The target was a DUF4160 domain-containing protein from Cyanobacteriota.

Target sequence: MPEVTRFYGIVIKIFFADHPPPHFHAVYGEYNALVGIESLKIIEGDLPSRAEKMVIEWATLYQKELLNMWNSQEFNKLPPLK

Starting nanobody, numbered sequentially along the chain: QVQLQESGGGLVQPGGSLRLSCAASGFTFDFFWLSWVRQAPGEGREWVSDIFVATGHTFYADSVKGRFTIARDNVKNTLYLLMDSLKSDDTAVYYCAREDSVVSLEEYYFNHWGQGTQVTVSS

A model of the two together, with the target as the first chain:
């Protein structure tokens, strides 16, 4: 599973052979969540609230890039949340 | 310069409702978490709720879930807290605050605060 970025102990990954809707994975310790690229909401799994807030901030900045990667099936690394 | 001004506090009976407002200026409203934080007499500050202004994502403290609603108006640069089913335990000064950056997972980080508005729930 390619790693797109990581920040503050959160790892962002994307699978291209996956089912709709467009989504990415956020991993934080023992937590694993699927987050919708268009909704920016957890569609499966769970995250602690503060980790979820950081994922929302990051994904808001890079939503277009995430959707482009999903649609093109072409992996690119993205900057971490600063 | 960042300014936050709360209003809408008052005296209300248990079970009552109140709407707090926070007028915000001096910053681009969109890319911040805006928060309500309250302080009861003799106690520390307690985080109540926040919202990410750009997307409308919200979070609530367990003590207020189902009773309080945070909202924003991006045209008026105003944050709201709609409080229903008020209890005596909700008596506090309510502050509007801005989170200034990605914060540590261990601590609240609020550099900009309003002056607060008093909410008193009493029969």
């Amino acid at each position: 599973m390619p790693e797109v970025t990581r920040f503050y102990g959160i790892v962002i990954k994307i699978f291209f052979a996956d089912h709709p809707p467009p989504h990415f994975h956020a991993v934080y310790g023992e937590y694993n969540a699927l987050v919708g690229i268009e909704s920016l909401k957890i569609i499966e799994g769970d995250l602690p609230s503060r980790a979820e807030k950081m994922v929302i901030e990051w994904a808001t900045l890079y939503q277009k890039e995430l959707l482009n990667m999903w649609n093109s099936q072409e992996f690119n690394k993205l900057p971490p949340l600063k | 310069q960042v300014q936050l001004q709360e209003s809408g506090g008052g005296l209300v009976q248990p079970g009552g409702s109140l709407r707090l407002s926070c007028a915000a200026s001096g910053f681009t409203f969109d890319f911040f978490w805006l928060s309500w934080v309250r302080q009861a007499p003799g106690e520390g500050r307690e985080w109540v709720s926040d919202i990410f202004v750009a997307t409308g994502h919200t979070f609530y403290a367990d003590s207020v879930k189902g009773r309080f609603t945070i909202a924003r108006d991006n045209v008026k640069n105003t944050l709201y807290l709609l409080m229903d089913s008020l209890k005596s335990d909700d008596t506090a000064v309510y502050y509007c605050a801005r989170e200034d950056s990605v914060v540590s997972l261990e601590e609240y980080y609020f550099n900009h605060w309003g002056q607060g508005t008093q909410v008193t729930v009493s029969s």

All structures and binding outcomes described here were predicted by computation, and none was measured experimentally.

## Trial 1

With D50→G in CDR2 and V102→P in CDR3, the binder was predicted to fall behind the starting design, which remained the reference. Binder D50 had formed a salt bridge with target K53, and V102 had rested against target M54. The variant could not be placed reliably. Glycine removed a complementary charge and proline restricted the loop backbone, so either could have been responsible.

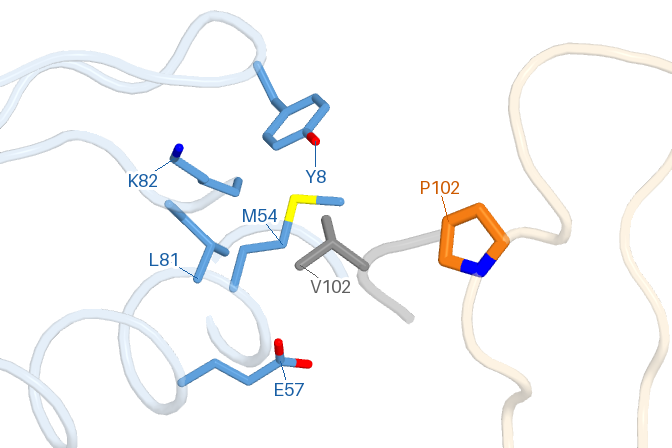
V102→P overlaid on the earlier pose near target M54 and E57, with the old side chain gray, the new one orange and target residues blue. Throughout, dashed lines are the polar contacts of just the one model drawn; only those that persist from model to model count as bonds in the text.

## Trial 2

Swapping in F31→H in CDR1 and L105→P in CDR3 gave a weaker predicted binder. F31 had covered E57, T60 and L61 on a target helix, while L105 had lain against target Y28, R50 and M54. No dependable pose emerged, but both mutations reduced hydrophobic surface at contact positions, a plausible cost.

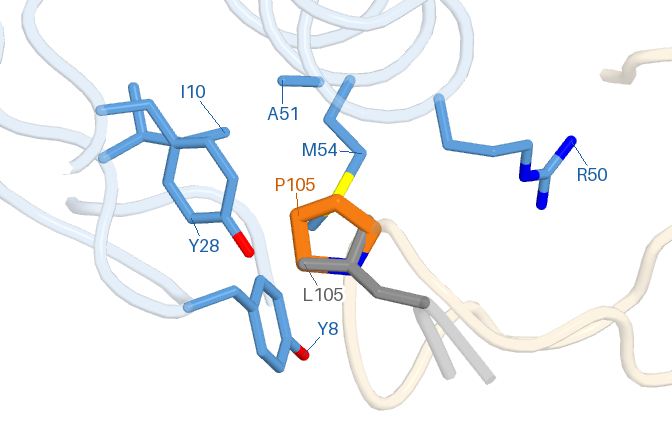
L105→P beside target Y28, R50 and M54.

## Trial 3

Once V103→T and L105→M were made in CDR3, the reference was far outperformed in predicted binding, and the variant replaced it. V103 had made no stable contact, whereas T103 grazed target Y8 and M54. M105 kept the leucine's partners and also reached target I10 and A51, as suited a flexible side chain in a largely hydrophobic patch. Elsewhere, binder H57 gained a hydrogen bond to the target S39 backbone and contact with target K41, and the binder V102 backbone bonded to target E57. Neither mutation could be credited alone.

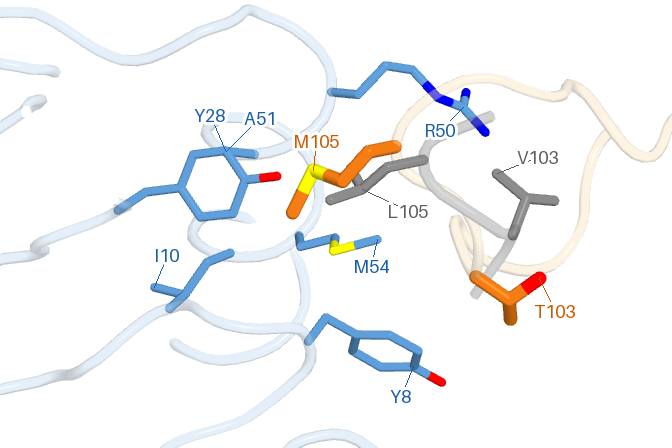
L105→M and V103→T with target Y8, I10, Y28, R50, A51 and M54.

## Trial 4

The binding prediction for S104→D, M105→L and F110→Y, all in CDR3, was a large loss. The S104 backbone had hydrogen-bonded to target R50, M105 had occupied the hydrophobic patch, and F110 had lacked a lasting contact. The variant's pose was uncertain. Since leucine had already fitted at 105 in the starting design, suspicion fell more on the other mutations.

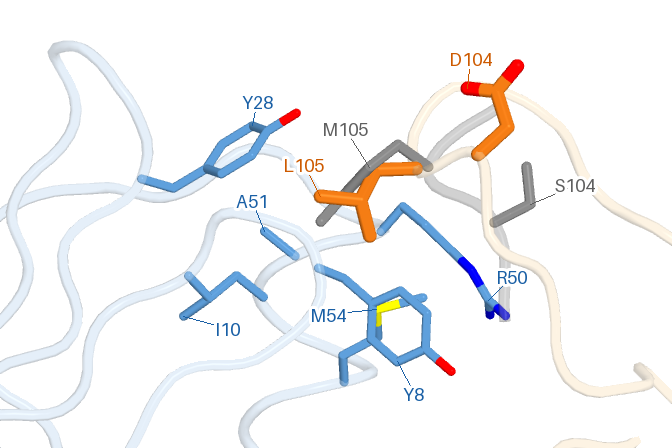
M105→L and S104→D near target Y28, R50 and M54.

## Trial 5

A variant carrying F52→H in CDR2 and V102→Y in CDR3 came out far behind the reference in modelled binding. F52 had lain across target I56, E57 and T60, and V102 had nestled among target R50, K53, M54 and E57. No reliable pose was obtained. Tyrosine may have been too large for the valine's site, and histidine too polar to replace phenylalanine.

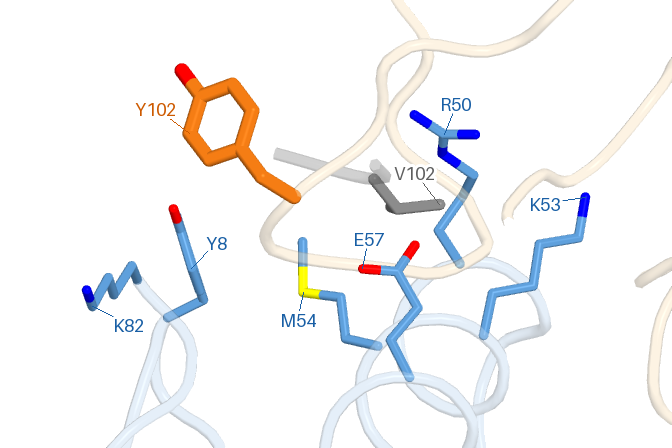
V102→Y overlaid on the earlier pose among target R50, K53, M54 and E57.

## Trial 6

With T55→N in CDR2, the nanobody ended up a stronger predicted binder and became the reference. T55 had only brushed target I56 and T60, whereas N55 hydrogen-bonded to T60. The longer amide side chain probably brought a polar group within reach of that hydroxyl. The gain came although binder H57 lost its bond to the target L40 backbone.

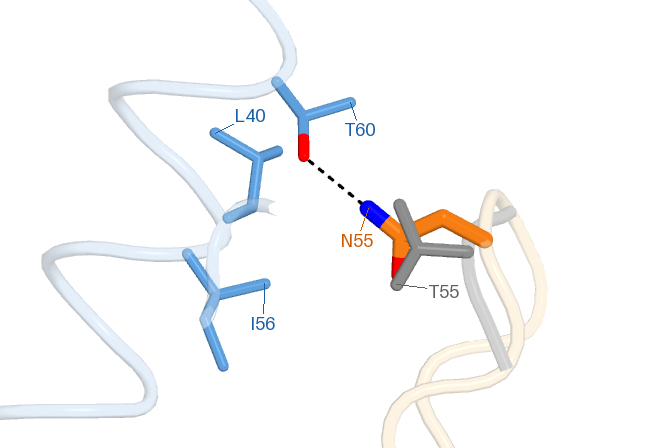
T55→N with target L40, I56 and T60.

## Trial 7

After F29→S in CDR1, T58→I in CDR2 and M105→L in CDR3, the reference was outperformed in computed binding, and all three mutations were carried forward. Binder positions 29 and 58 made no persistent contact before or after. L105 exchanged target I10 for Y8 while retaining Y28, R50, A51 and M54. Binder H57 regained its bond to the target L40 backbone but left target K41, and binder V102 gained packing against target E57. These small rearrangements did not reveal which mutation mattered.

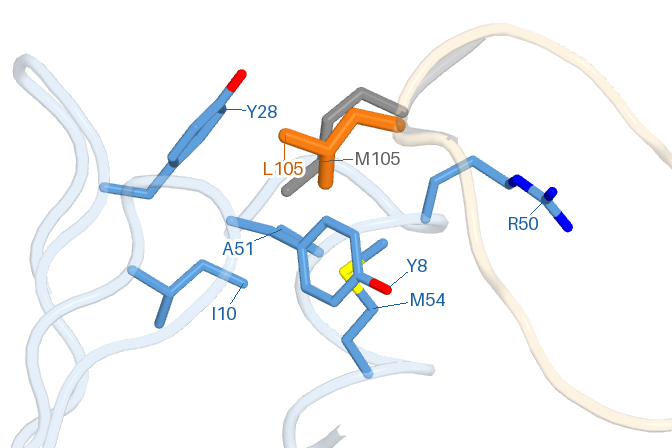
M105→L among target Y8, I10, Y28, R50, A51 and M54.

## Trial 8

For S101→H in CDR3, the binding prediction was essentially no change, and the reference was kept. Serine had hydrogen-bonded to target E57, which histidine only skimmed. That bond therefore appeared dispensable, perhaps because binder W33 and the V102 backbone also engaged the same glutamate.

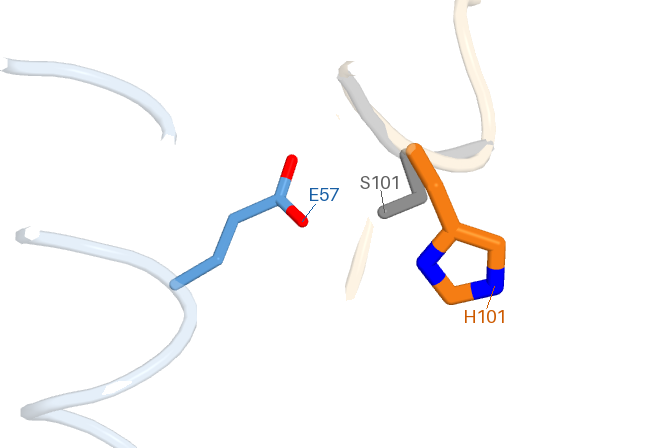
S101→H beside target E57.

## Trial 9

Tested together in CDR3, E99→W, S104→D and L105→W were predicted to trail the reference by a wide margin. E99 had formed a salt bridge with target R50, but W99 merely brushed target K53. D104 lost the backbone bond to R50, and W105 made no stable contact, suggesting that it was too bulky for the leucine's patch. Binder E107 and Y108 also released R50. New contacts from binder H57, V102 and T103 apparently could not compensate.

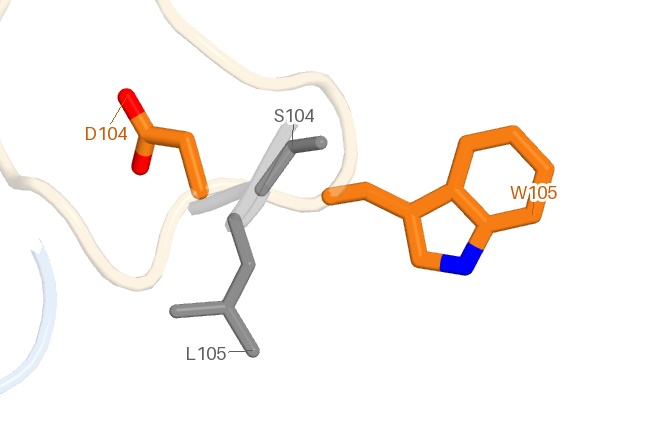
L105→W and S104→D, with the old binder overlaid on the new pose and no target residue close enough to be drawn.

## Trial 10

Introducing S101→R, V102→E and L105→F into CDR3 left a much weaker predicted binder. R101 formed a salt bridge with target E57 and reached target L81 and the K82 backbone. However, E102 lost all of the valine's contacts, and F105 only grazed target Y8. Binder W33, F52 and H57 also each lost an interaction, though others appeared. A carboxylate near target E57 and a rigid ring in the leucine's place were both plausible causes.

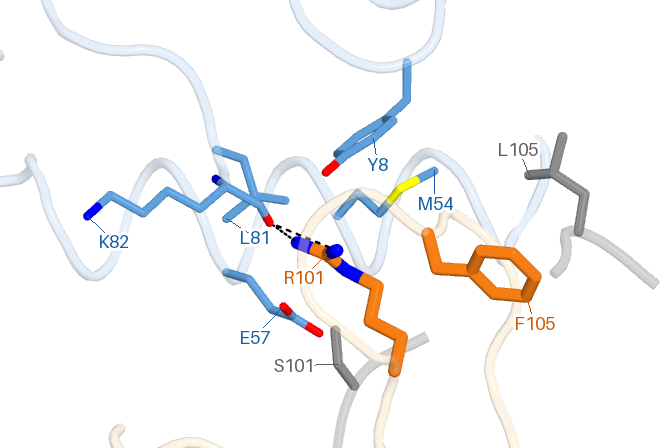
L105→F and S101→R near target Y8, M54, E57, L81 and K82, with the old binder overlaid on the new pose.

## Trial 11

When S104→I was made alone in CDR3, the reference remained by far the better predicted binder. S104 had bonded to target R50 through its backbone, and the variant had no trustworthy pose, so the contacts did not explain the side-chain preference. The bulky, branched isoleucine may have crowded the interface or disfavored the loop shape that serine allowed.

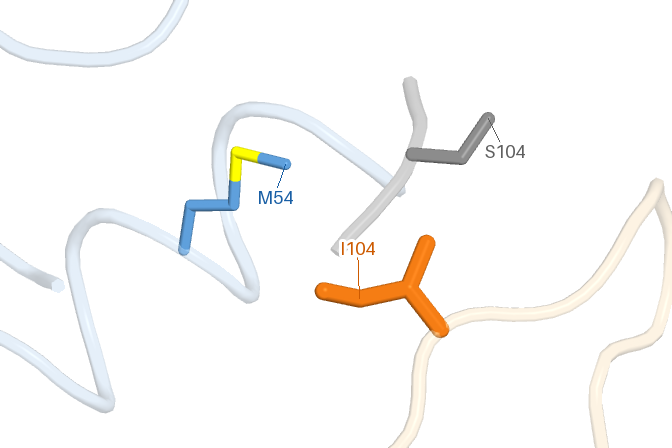
S104→I overlaid on the earlier pose beside target M54.

## Trial 12

The computed effect of H57→N in CDR2 with V102→I and T103→S in CDR3 was a loss of binding. H57 had bonded to the backbone of target S39 and L40 and leaned on L40 and I56. N57 kept only the L40 bond and the I56 contact, and binder F59 lost touch with target S49. I102 and S103 reproduced their predecessors' contacts, which pointed tentatively to removal of the histidine ring.

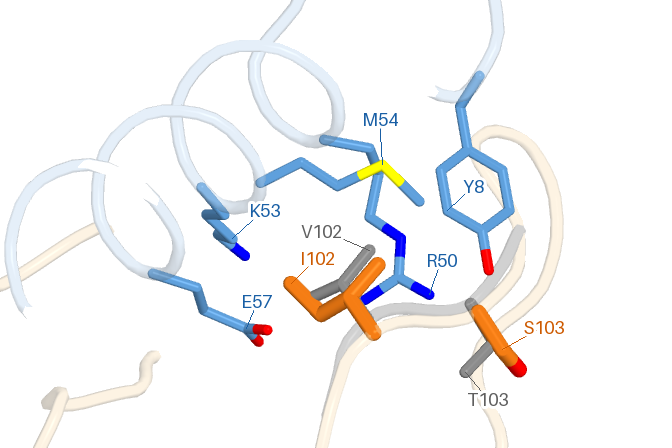
V102→I and T103→S with target Y8, R50, K53, M54 and E57.

## Trial 13

The combination of F31→L, N55→R and S101→D, one in each CDR, finished far behind the reference in predicted binding. L31 retained little of the phenylalanine's packing, and D101 put a negative charge close to target E57, where repulsion was likely. R55 reached the backbone of target E38 and S39, along with L40, T60 and Q63. However, the pose shifted, binder H57 lost its bond to target S39, and binder V102 left target K53. The arginine's new contacts may thus have come at the expense of established ones.

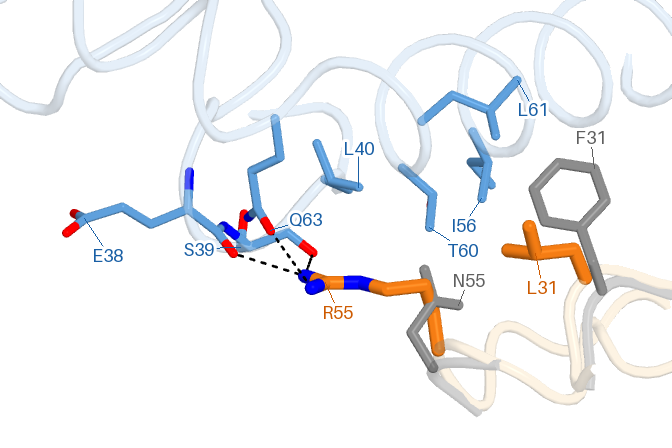
N55→R and F31→L with target E38, S39, L40, T60, L61 and Q63.

## Trial 14

With E99→R and E107→D in CDR3, the binder ended up weaker in the prediction. The salt bridge from E99 to target R50 disappeared, and R99 found no stable partner, consistent with placing a positive charge near another. D107 formed its own salt bridge with R50 in place of a backbone bond, but this apparently did not suffice. The loop's packing also changed, with binder T103 gaining contacts while V102 and L105 lost some.

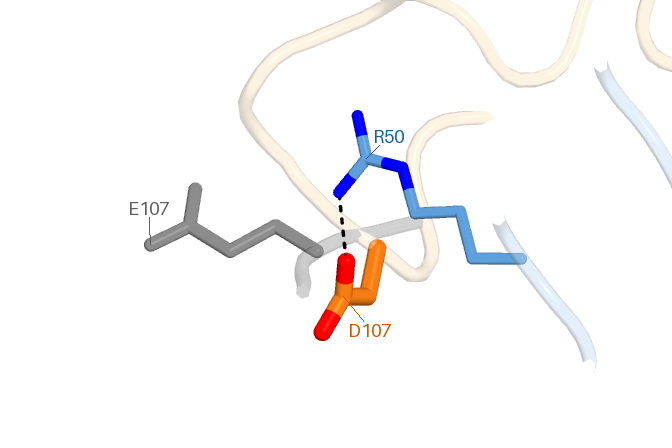
E107→D beside target R50.

## Trial 15

Against S101→A, T103→S and L105→N in CDR3, the reference was predicted to be much the better binder. Alanine could not keep the side-chain bond to target E57, and T103 had touched the target only lightly. The variant could not be positioned with confidence. Because the bond from 101 had seemed expendable in trial 8, the likeliest cause was polar asparagine in the hydrophobic patch around target Y28 and M54.

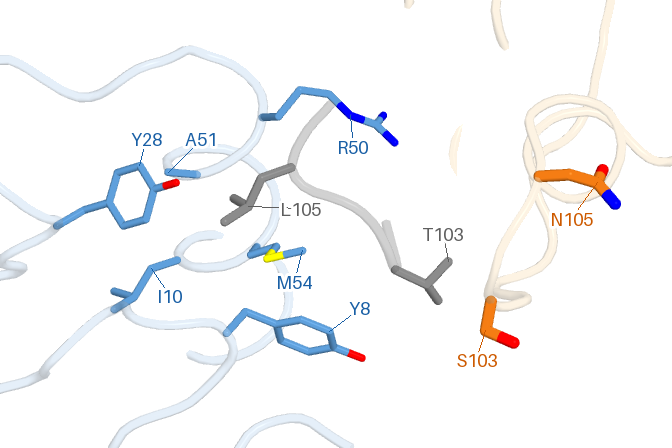
L105→N and T103→S overlaid on the earlier pose near target Y8, Y28, A51 and M54.

## Trial 16

The binding prediction for S101→R and T103→F in CDR3 was about even with the reference, so neither mutation was retained. R101 again formed a salt bridge with target E57 and reached target L81 and K82. F103 only brushed target Y8, M54 and K82, while binder L105 lost contact with Y8. Arginine's apparent tolerance here suggested that the loss in trial 10 had arisen at binder position 102, 105 or both.

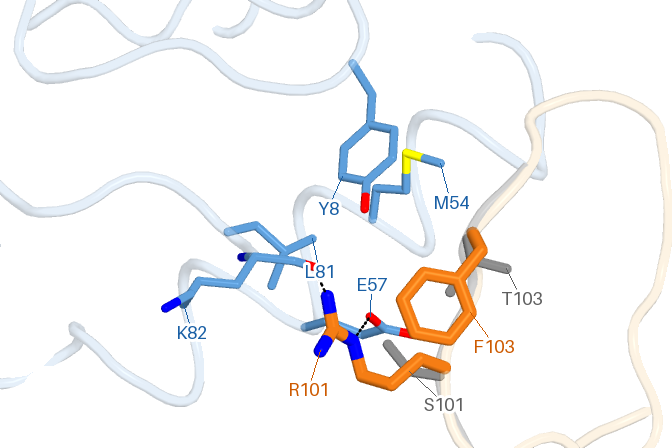
S101→R and T103→F with target Y8, M54, E57, L81 and K82.

## Final design and target preferences

The best design came from trial 7. It differed from the start by F29→S, T55→N, T58→I and V103→T, with position 105 back at leucine. It was predicted to bind far better than the starting nanobody, and its interface was modelled with confidence.

Final sequence: QVQLQESGGGLVQPGGSLRLSCAASGFTSDFFWLSWVRQAPGEGREWVSDIFVANGHIFYADSVKGRFTIARDNVKNTLYLLMDSLKSDDTAVYYCAREDSVTSLEEYYFNHWGQGTQVTVSS

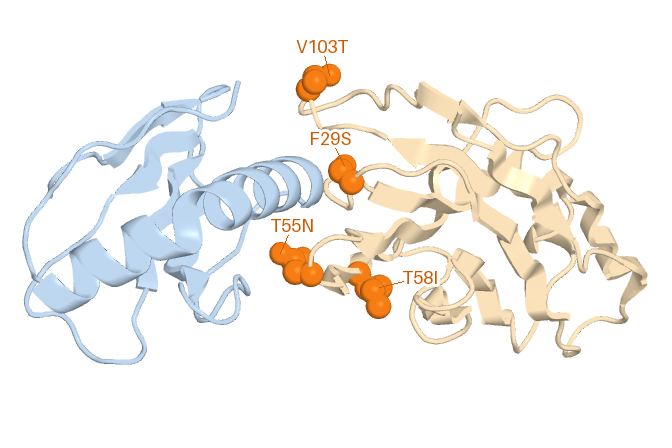
The final complex, with the target pale blue, the binder pale orange and side chains that differ from the start shown as orange spheres.

The predictions favored a binder that covered the target's helical face from S49 to L61 with aromatic side chains, here F31, W33, F52 and F59, and with moderately sized aliphatic ones in CDR3. Binder V102 fitted against the helix, and leucine or methionine at 105 suited the patch around target Y28, A51 and M54. Acidic binder residues D50 and E99 complemented target K53 and R50, while N55 bonded to target T60 and H57 to the backbone of target S39 and L40.

Single mutations supported asparagine over threonine at binder position 55, serine over isoleucine at 104, and some latitude at 101. The other preferences were inferred from contacts and combined mutations and were less certain. On that basis, the predictions favored keeping the acids at 50 and 99, the rings at 31, 52 and 57, and serine at 104. They argued against aromatic residues or proline at 102 and 105, a polar side chain at 105, and negative charge at 101 or 102 beside target E57.